# Mutations in a nanobody designed against a WGR domain-containing protein

The target is a WGR domain-containing protein from Streptosporangiaceae.

Target sequence: MVRAIGWELHYRDASANSNKVYRVIVTHRLLITNYAKYGALGQFQFQALPSLAQVRDRAVRITTEKERKGYRASRPVTEFEIALDDYSEVCDGDQGVQRHVRQRILDNLLAAAPELTHD

Starting nanobody, numbered sequentially: QVQLVESGGSLVQPGGSLRLSCAASGRISDLNAAGWFRQAPGKEREFVAAISLSEGTTNYADSAKGRFTLSRDNTKNTVYLQMNSLKPDDTAVYYCAASQLRTLYNNEILASYWGQGTQVTVSS

All structures and binding effects described here, however plausible, are computed rather than measured.

## 1. Gln100Tyr

Gln100, in the nanobody's CDR3, only grazes Val60, Thr64 and Glu67 on a helix of the target. With tyrosine in its place, predicted binding is weaker, and the starting design remains the template, the design from which the next mutant is made. The mutant has no reliable pose, so its contacts cannot explain the loss.

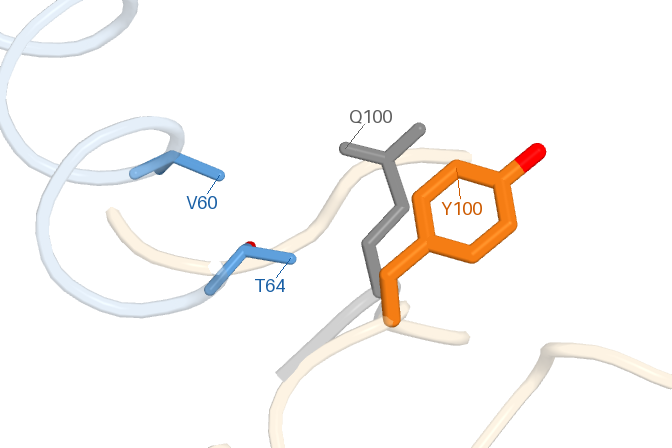
Gln100Tyr near target Val60 and Thr64, with the old side chain in gray, the new one in orange and target residues in blue. Each close-up shows one of several predicted models, with close polar atoms joined by dashes; only those that persist from model to model count as bonds in the text.

## 2. Leu110Tyr

Leu110 in CDR3 rests against target Trp7 and Val77. Changing it to tyrosine makes computed binding go down, and the template is kept. The mutant cannot be placed with confidence, but a larger ring with a polar tip may fit this hydrophobic patch poorly.

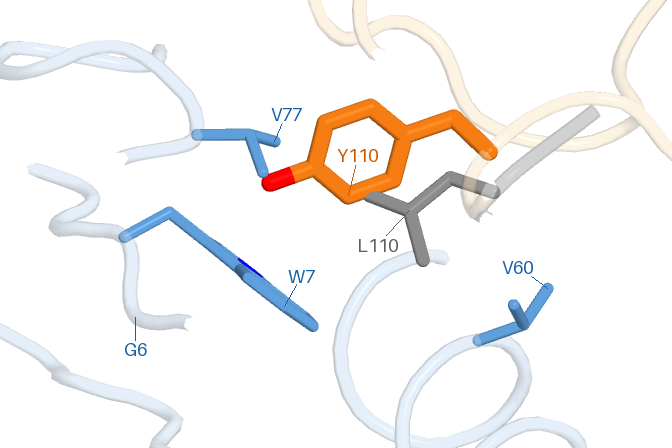
Leu110Tyr overlaid on the template's pose, with target Trp7, Val60 and Val77.

## 3. Leu101Thr

Leu101 in CDR3 lies against Val60, Thr63 and Thr64 of the target helix. The threonine mutant ranks better and becomes the template.

Thr101 keeps the contacts with Val60 and Thr63. Elsewhere, nanobody Tyr105, Asn107 and Ile109 gain contacts with target Pro76, Ile5 and Trp7, respectively, while nanobody Thr103 loses its hydrogen bonds to target Glu67. The smaller side chain may let the rest of the loop settle closer to the target's strands.

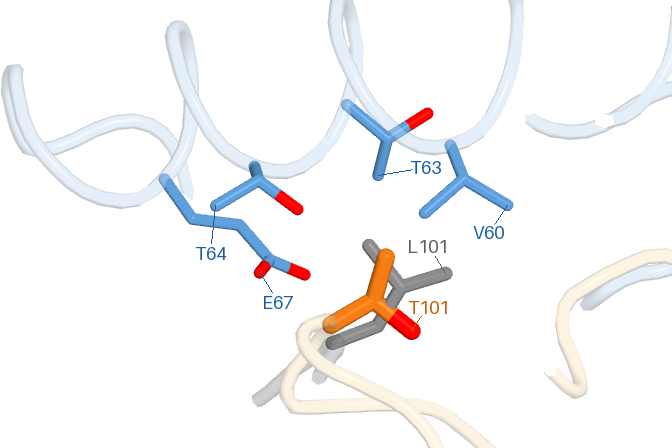
Leu101Thr with target Val60, Thr63, Thr64 and Glu67.

## 4. Arg102Lys and Ser112Arg

In CDR3, Arg102 contacts target Glu67 and hydrogen-bonds to it through the backbone, while Ser112 only brushes target Val60. Mutating both leaves predicted binding about the same, so the template stands.

Lys102 retains the Glu67 interactions, Arg112 scarcely reaches target Asp57, and nanobody Asn106 gains a hydrogen bond to the backbone of target Val77. Lysine probably substitutes adequately because it is also long and positive and offers the same backbone.

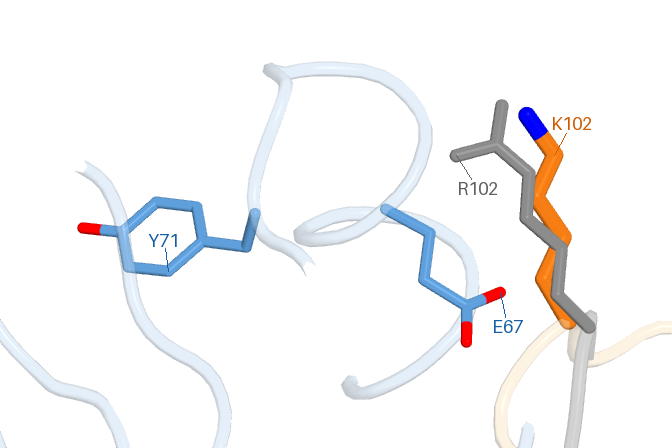
Arg102Lys beside target Glu67 and Tyr71.

## 5. Arg102Pro and Tyr105Trp

This mutant changes Arg102, whose backbone bonds to target Glu67, and CDR3 Tyr105, which leans on target Pro76. Computed binding goes down sharply, and the pair is dropped. No dependable pose emerges. Proline lacks an amide hydrogen and restricts the backbone, which could disrupt the Glu67 bond, although this mutant alone cannot separate the two mutations.

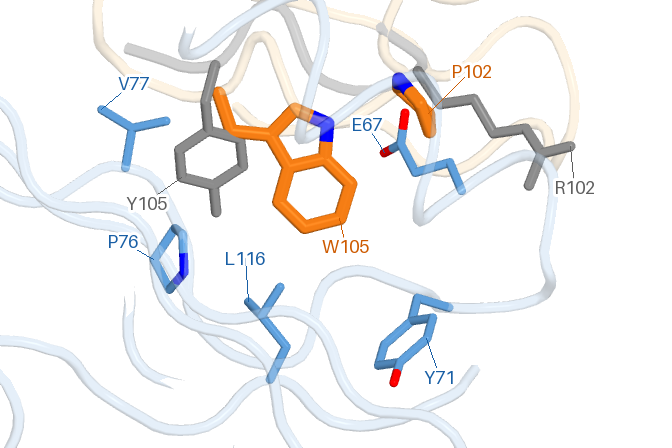
Arg102Pro and Tyr105Trp with target Glu67, Tyr71, Pro76 and Val77.

## 6. Leu110Ile

Isoleucine replaces Leu110, which in the current template touches target Trp7, Val60 and Val77. The mutant ranks far worse and is discarded. Its placement is uncertain. Because isoleucine has the same size as leucine but branches nearer the backbone, the site appears to select for shape as well as hydrophobicity.

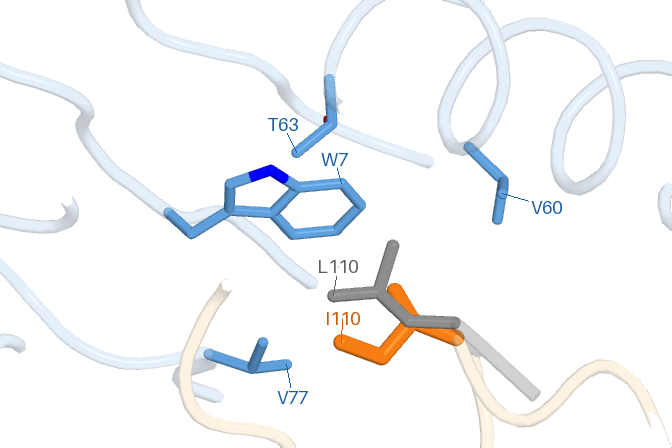
Leu110Ile with target Trp7, Val60, Thr63 and Val77.

## 7. Thr101Arg and Asn107Leu

Thr101 sits against target Val60 and Thr63, while CDR3 Asn107 touches target Ile5 and Val77 and hydrogen-bonds to Glu79. The predicted effect of replacing both is strongly negative, and the template is unchanged. There is no trustworthy pose. Arginine may crowd the helix, and a leucine side chain cannot hydrogen-bond to Glu79, so either mutation could be responsible.

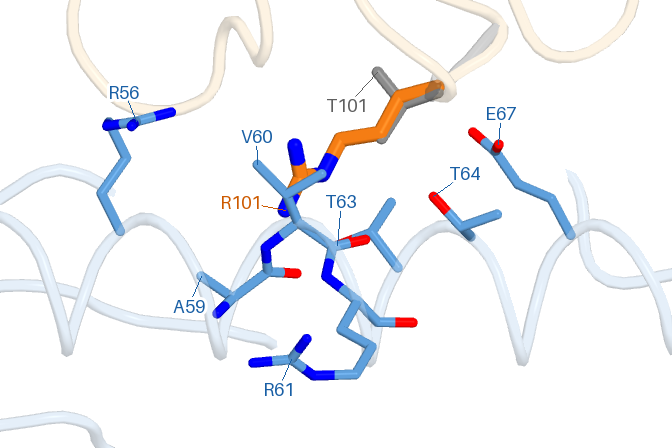
Thr101Arg overlaid on the template's pose, with target Val60, Thr63, Thr64 and Glu67.

## 8. Arg102Leu and Asn107Arg

Arg102 and Asn107 engage target Glu67 and Glu79, respectively. With leucine at 102 and arginine at 107, predicted binding is much weaker, and neither mutation is kept. The complex is too uncertain to show why. Losing a positive charge near Glu67 and adding bulk at 107 are both possible causes.

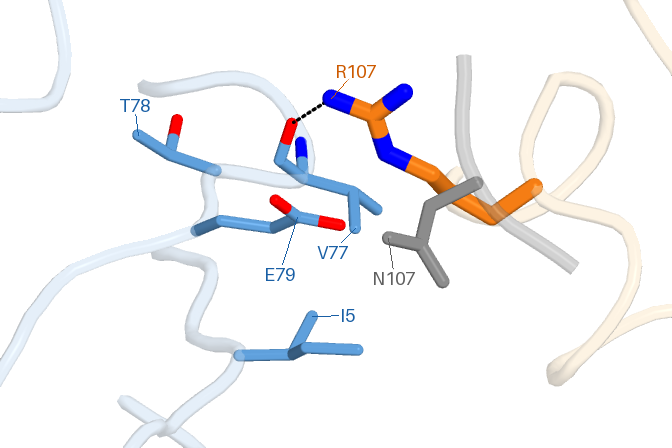
Asn107Arg with target Ile5, Val77 and Glu79.

## 9. Ile109Leu and Leu110Asp

In CDR3, Ile109 contacts target Ile5, Trp7 and Arg56, and its neighbor Leu110 contacts target Trp7, Val60 and Val77. The double mutation is expected to reduce affinity greatly and is not carried forward. No clear binding mode is found. Burying aspartate against hydrophobic side chains is probably costly, though the altered branching at 109 may also contribute.

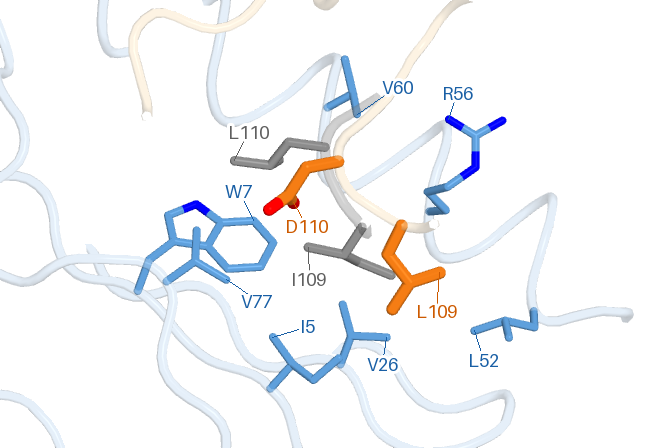
Ile109Leu and Leu110Asp overlaid on the template's pose, with target Ile5, Trp7, Arg56, Val60 and Val77.

## 10. Ala33Thr and Tyr105Trp

Ala33 in CDR1 has no persistent contact with the target, and Tyr105 lies against target Pro76. Computed binding goes up markedly with the two mutations, and this mutant, which retains Thr101, becomes the template.

Thr33 makes no lasting contact either, and Trp105 only skims target Val77. Elsewhere, nanobody Thr103 regains its backbone and side-chain hydrogen bonds to target Glu67, Ile109 adds a contact with target Val26, and Asn107 loses its contact with target Val77. The benefit may therefore be indirect, through the conformation of CDR3, and cannot be assigned to either mutation. Since Trp105 is tolerated here, proline is the likelier cause of the loss in mutant 5.

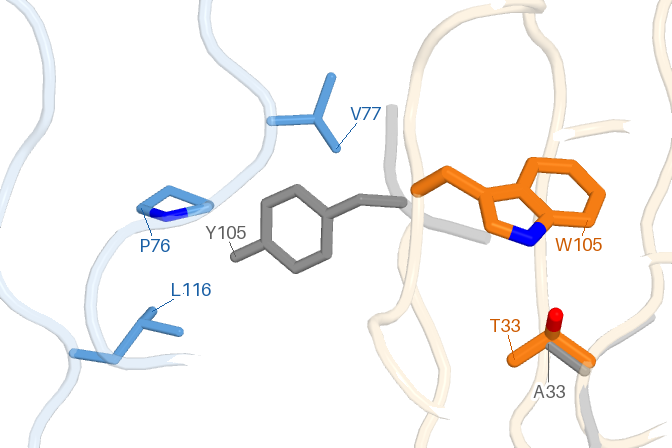
Tyr105Trp and Ala33Thr with target Pro76, Val77 and Leu116.

## 11. Ile109Tyr and Leu110Asp

Ile109 now nestles among target Ile5, Trp7, Val26 and Arg56, with Leu110 against target Trp7 and Val60. With tyrosine and aspartate at these positions, the mutant ranks far worse than the template and is set aside. Its pose is unresolved. It shares Asp110 with mutant 9, consistent with a penalty for buried charge, but tyrosine may also be too large at 109.

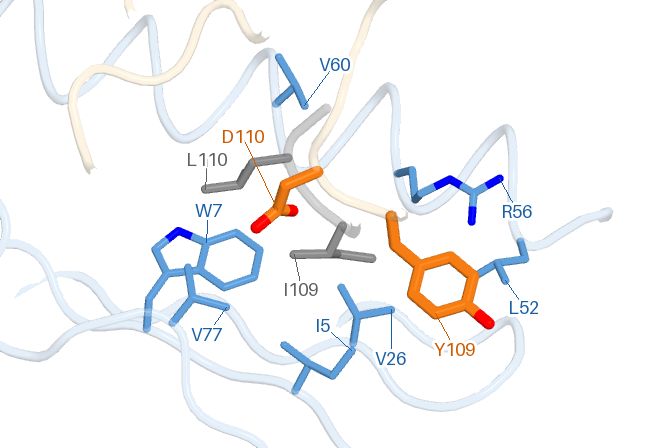
Ile109Tyr and Leu110Asp overlaid on the template's pose, with target Ile5, Trp7, Val26, Arg56 and Val60.

## 12. Asn32Lys

Asn32 in CDR1 does not consistently touch the target. The predicted effect of lysine is roughly neutral, and the template keeps asparagine. Lys32 likewise forms no stable contact. Nanobody Arg102 now lies against target Arg72, where repulsion between like charges may offset any gain in packing.

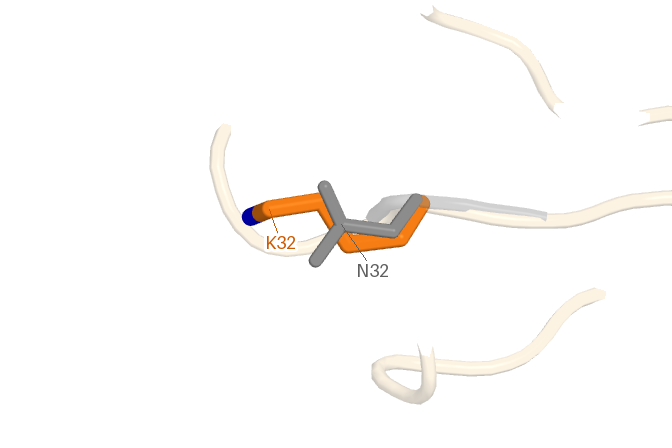
Asn32Lys, with no target residue near enough to be drawn.

## 13. Thr103Met and Asn107Arg

Thr103 in CDR3 hydrogen-bonds to target Glu67 through both backbone and side chain and touches target Ala73. Asn107 hydrogen-bonds to target Glu79. Predicted binding is much weaker when both are replaced, so the template stays.

Met103 keeps the backbone bond and reaches target Trp7, Leu9, Ala73 and Pro76. Arg107 forms a salt bridge with Glu79 and contacts target Ile5 and Val77. These additions apparently fail to compensate for the lost hydroxyl bond or for fitting in longer side chains.

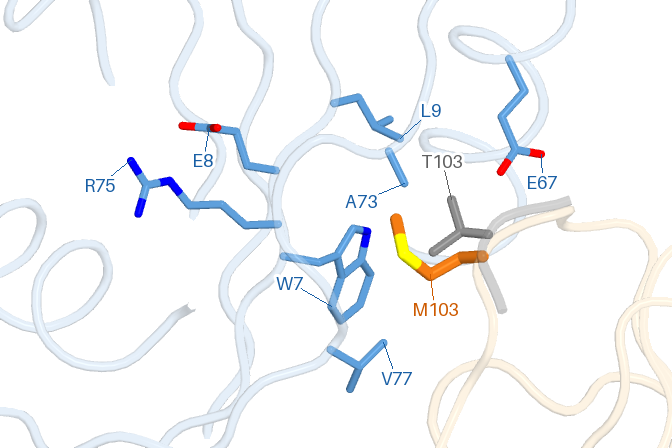
Thr103Met with target Trp7, Leu9, Glu67 and Ala73.

## 14. Thr103Ser

Serine removes only a methyl group from Thr103, which bonds to target Glu67 and rests on target Ala73. Computed binding goes down steeply, and threonine is retained.

Ser103 preserves the hydrogen bonds but loses the Ala73 contact, while nanobody Leu110 picks up target Val77. Hydrogen bonding alone thus seems insufficient. The methyl group probably fills space beside Ala73 and may help orient the hydroxyl.

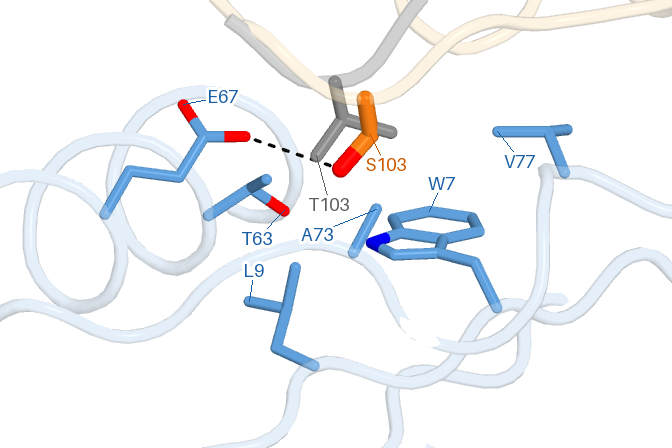
Thr103Ser with target Trp7, Leu9, Glu67 and Ala73.

## 15. Trp105Met and Ile109Asp

Trp105 has only a glancing contact with target Val77, whereas Ile109 fits against target Ile5, Trp7, Val26 and Arg56. Together the mutations have a large negative predicted effect and are rejected.

Met105 has no sustained contact. Asp109 forms a salt bridge with Arg56 and still touches Ile5, but loses Trp7 and Val26, and nanobody Leu110 shifts from target Val60 to Val77. The salt bridge probably does not repay the lost hydrophobic packing, although removing Trp105 may matter too.

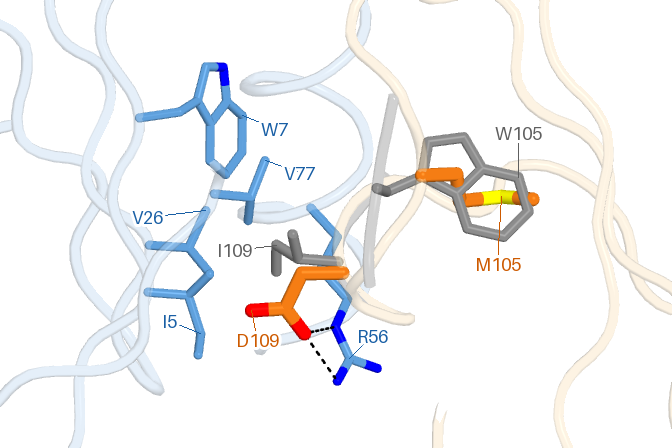
Ile109Asp and Trp105Met with target Ile5, Trp7, Val26, Arg56 and Val77.

## 16. Thr103Asn

Asparagine replaces Thr103, the partner of target Glu67 and Ala73. This mutation is expected to reduce affinity substantially and is not adopted. Asn103 hardly meets either residue, and the hydrogen bonds are gone. Although polar, its longer, planar side chain seems unable to reproduce the geometry of threonine.

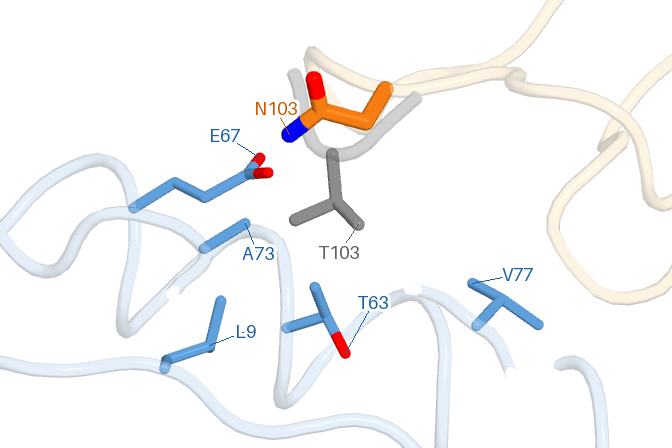
Thr103Asn with target Leu9, Thr63, Glu67 and Ala73.

## 17. Thr101Gly and Ile109Phe

Thr101 lies along target Val60, Thr63 and Thr64, and Ile109 meets target Ile5, Trp7, Val26 and Arg56. The double mutant ranks far worse, leaving the template in place. No convincing pose is obtained. Glycine may sacrifice helix contacts and loosen the loop, while phenylalanine may overfill the site at 109, but their effects are not separable.

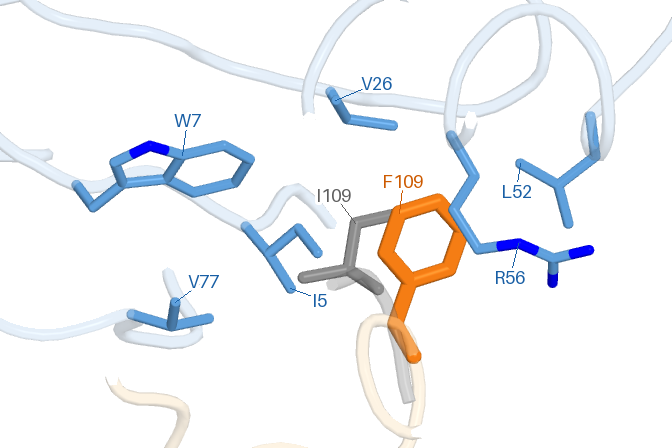
Ile109Phe with target Ile5, Trp7, Val26 and Arg56.

## 18. Glu55Asp and Thr103Lys

Glu55 in CDR2, salt-bridged to target Arg72 in the starting design, only grazes it in the template. Thr103 engages target Glu67 and Ala73. With both mutated, predicted binding is far weaker, and the template is kept. The mutant lacks a reliable pose. Lysine complements the charge of Glu67 but may be too long for the site, and a contribution from Asp55 cannot be excluded.

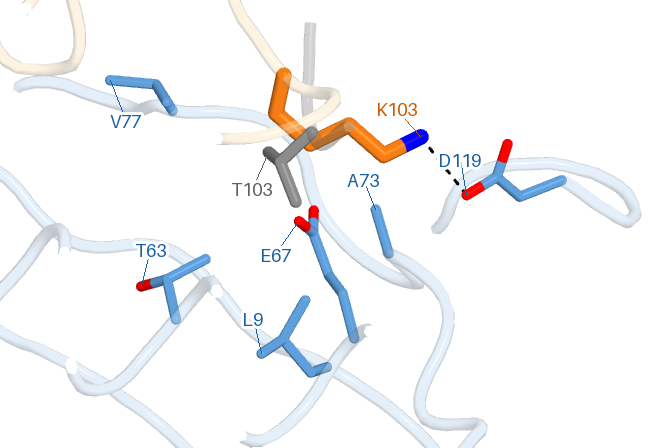
Thr103Lys with target Leu9, Thr63, Glu67 and Ala73.

## The final design and what the predictions favor

The best design overall is mutant 10, which carries Ala33Thr, Leu101Thr and Tyr105Trp. It ranks far better than the starting nanobody, and its interface is predicted with moderate confidence.

Final sequence: QVQLVESGGSLVQPGGSLRLSCAASGRISDLNTAGWFRQAPGKEREFVAAISLSEGTTNYADSAKGRFTLSRDNTKNTVYLQMNSLKPDDTAVYYCAASQTRTLWNNEILASYWGQGTQVTVSS

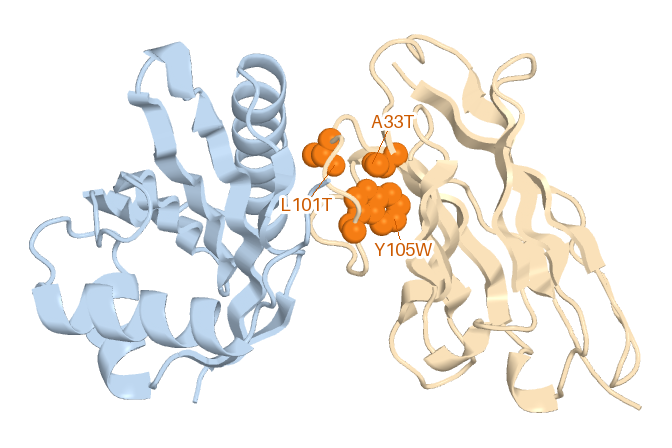
The final complex, with the target in pale blue, the nanobody in pale orange and side chains that differ from the start as orange spheres.

CDR3 carries the modelled interface. The predictions favor aliphatic side chains of particular shape around target Trp7: isoleucine at nanobody position 109, which also meets Ile5, Val26 and Arg56, and leucine at 110, which also meets Val60. At 103 they favor threonine, which combines hydrogen bonding to target Glu67 with packing against Ala73.

Along the target helix, threonine is preferred to leucine at 101. Position 102 appears to accept arginine or lysine, with its backbone bonded to Glu67. Asparagine at 107 supplies a hydrogen bond to target Glu79, though its replacements are tested only in pairs. Nanobody Thr33 and Trp105 are favored together despite little direct contact.

The predictions argue against tyrosine at 100 or 110, isoleucine at 110, and serine or asparagine at 103. Double mutants also cast doubt on proline at 102, aromatic rings at 109, and aspartate at 109 or 110. Overall, they favor preserving the close fit of compact side chains over adding bulk or new salt bridges.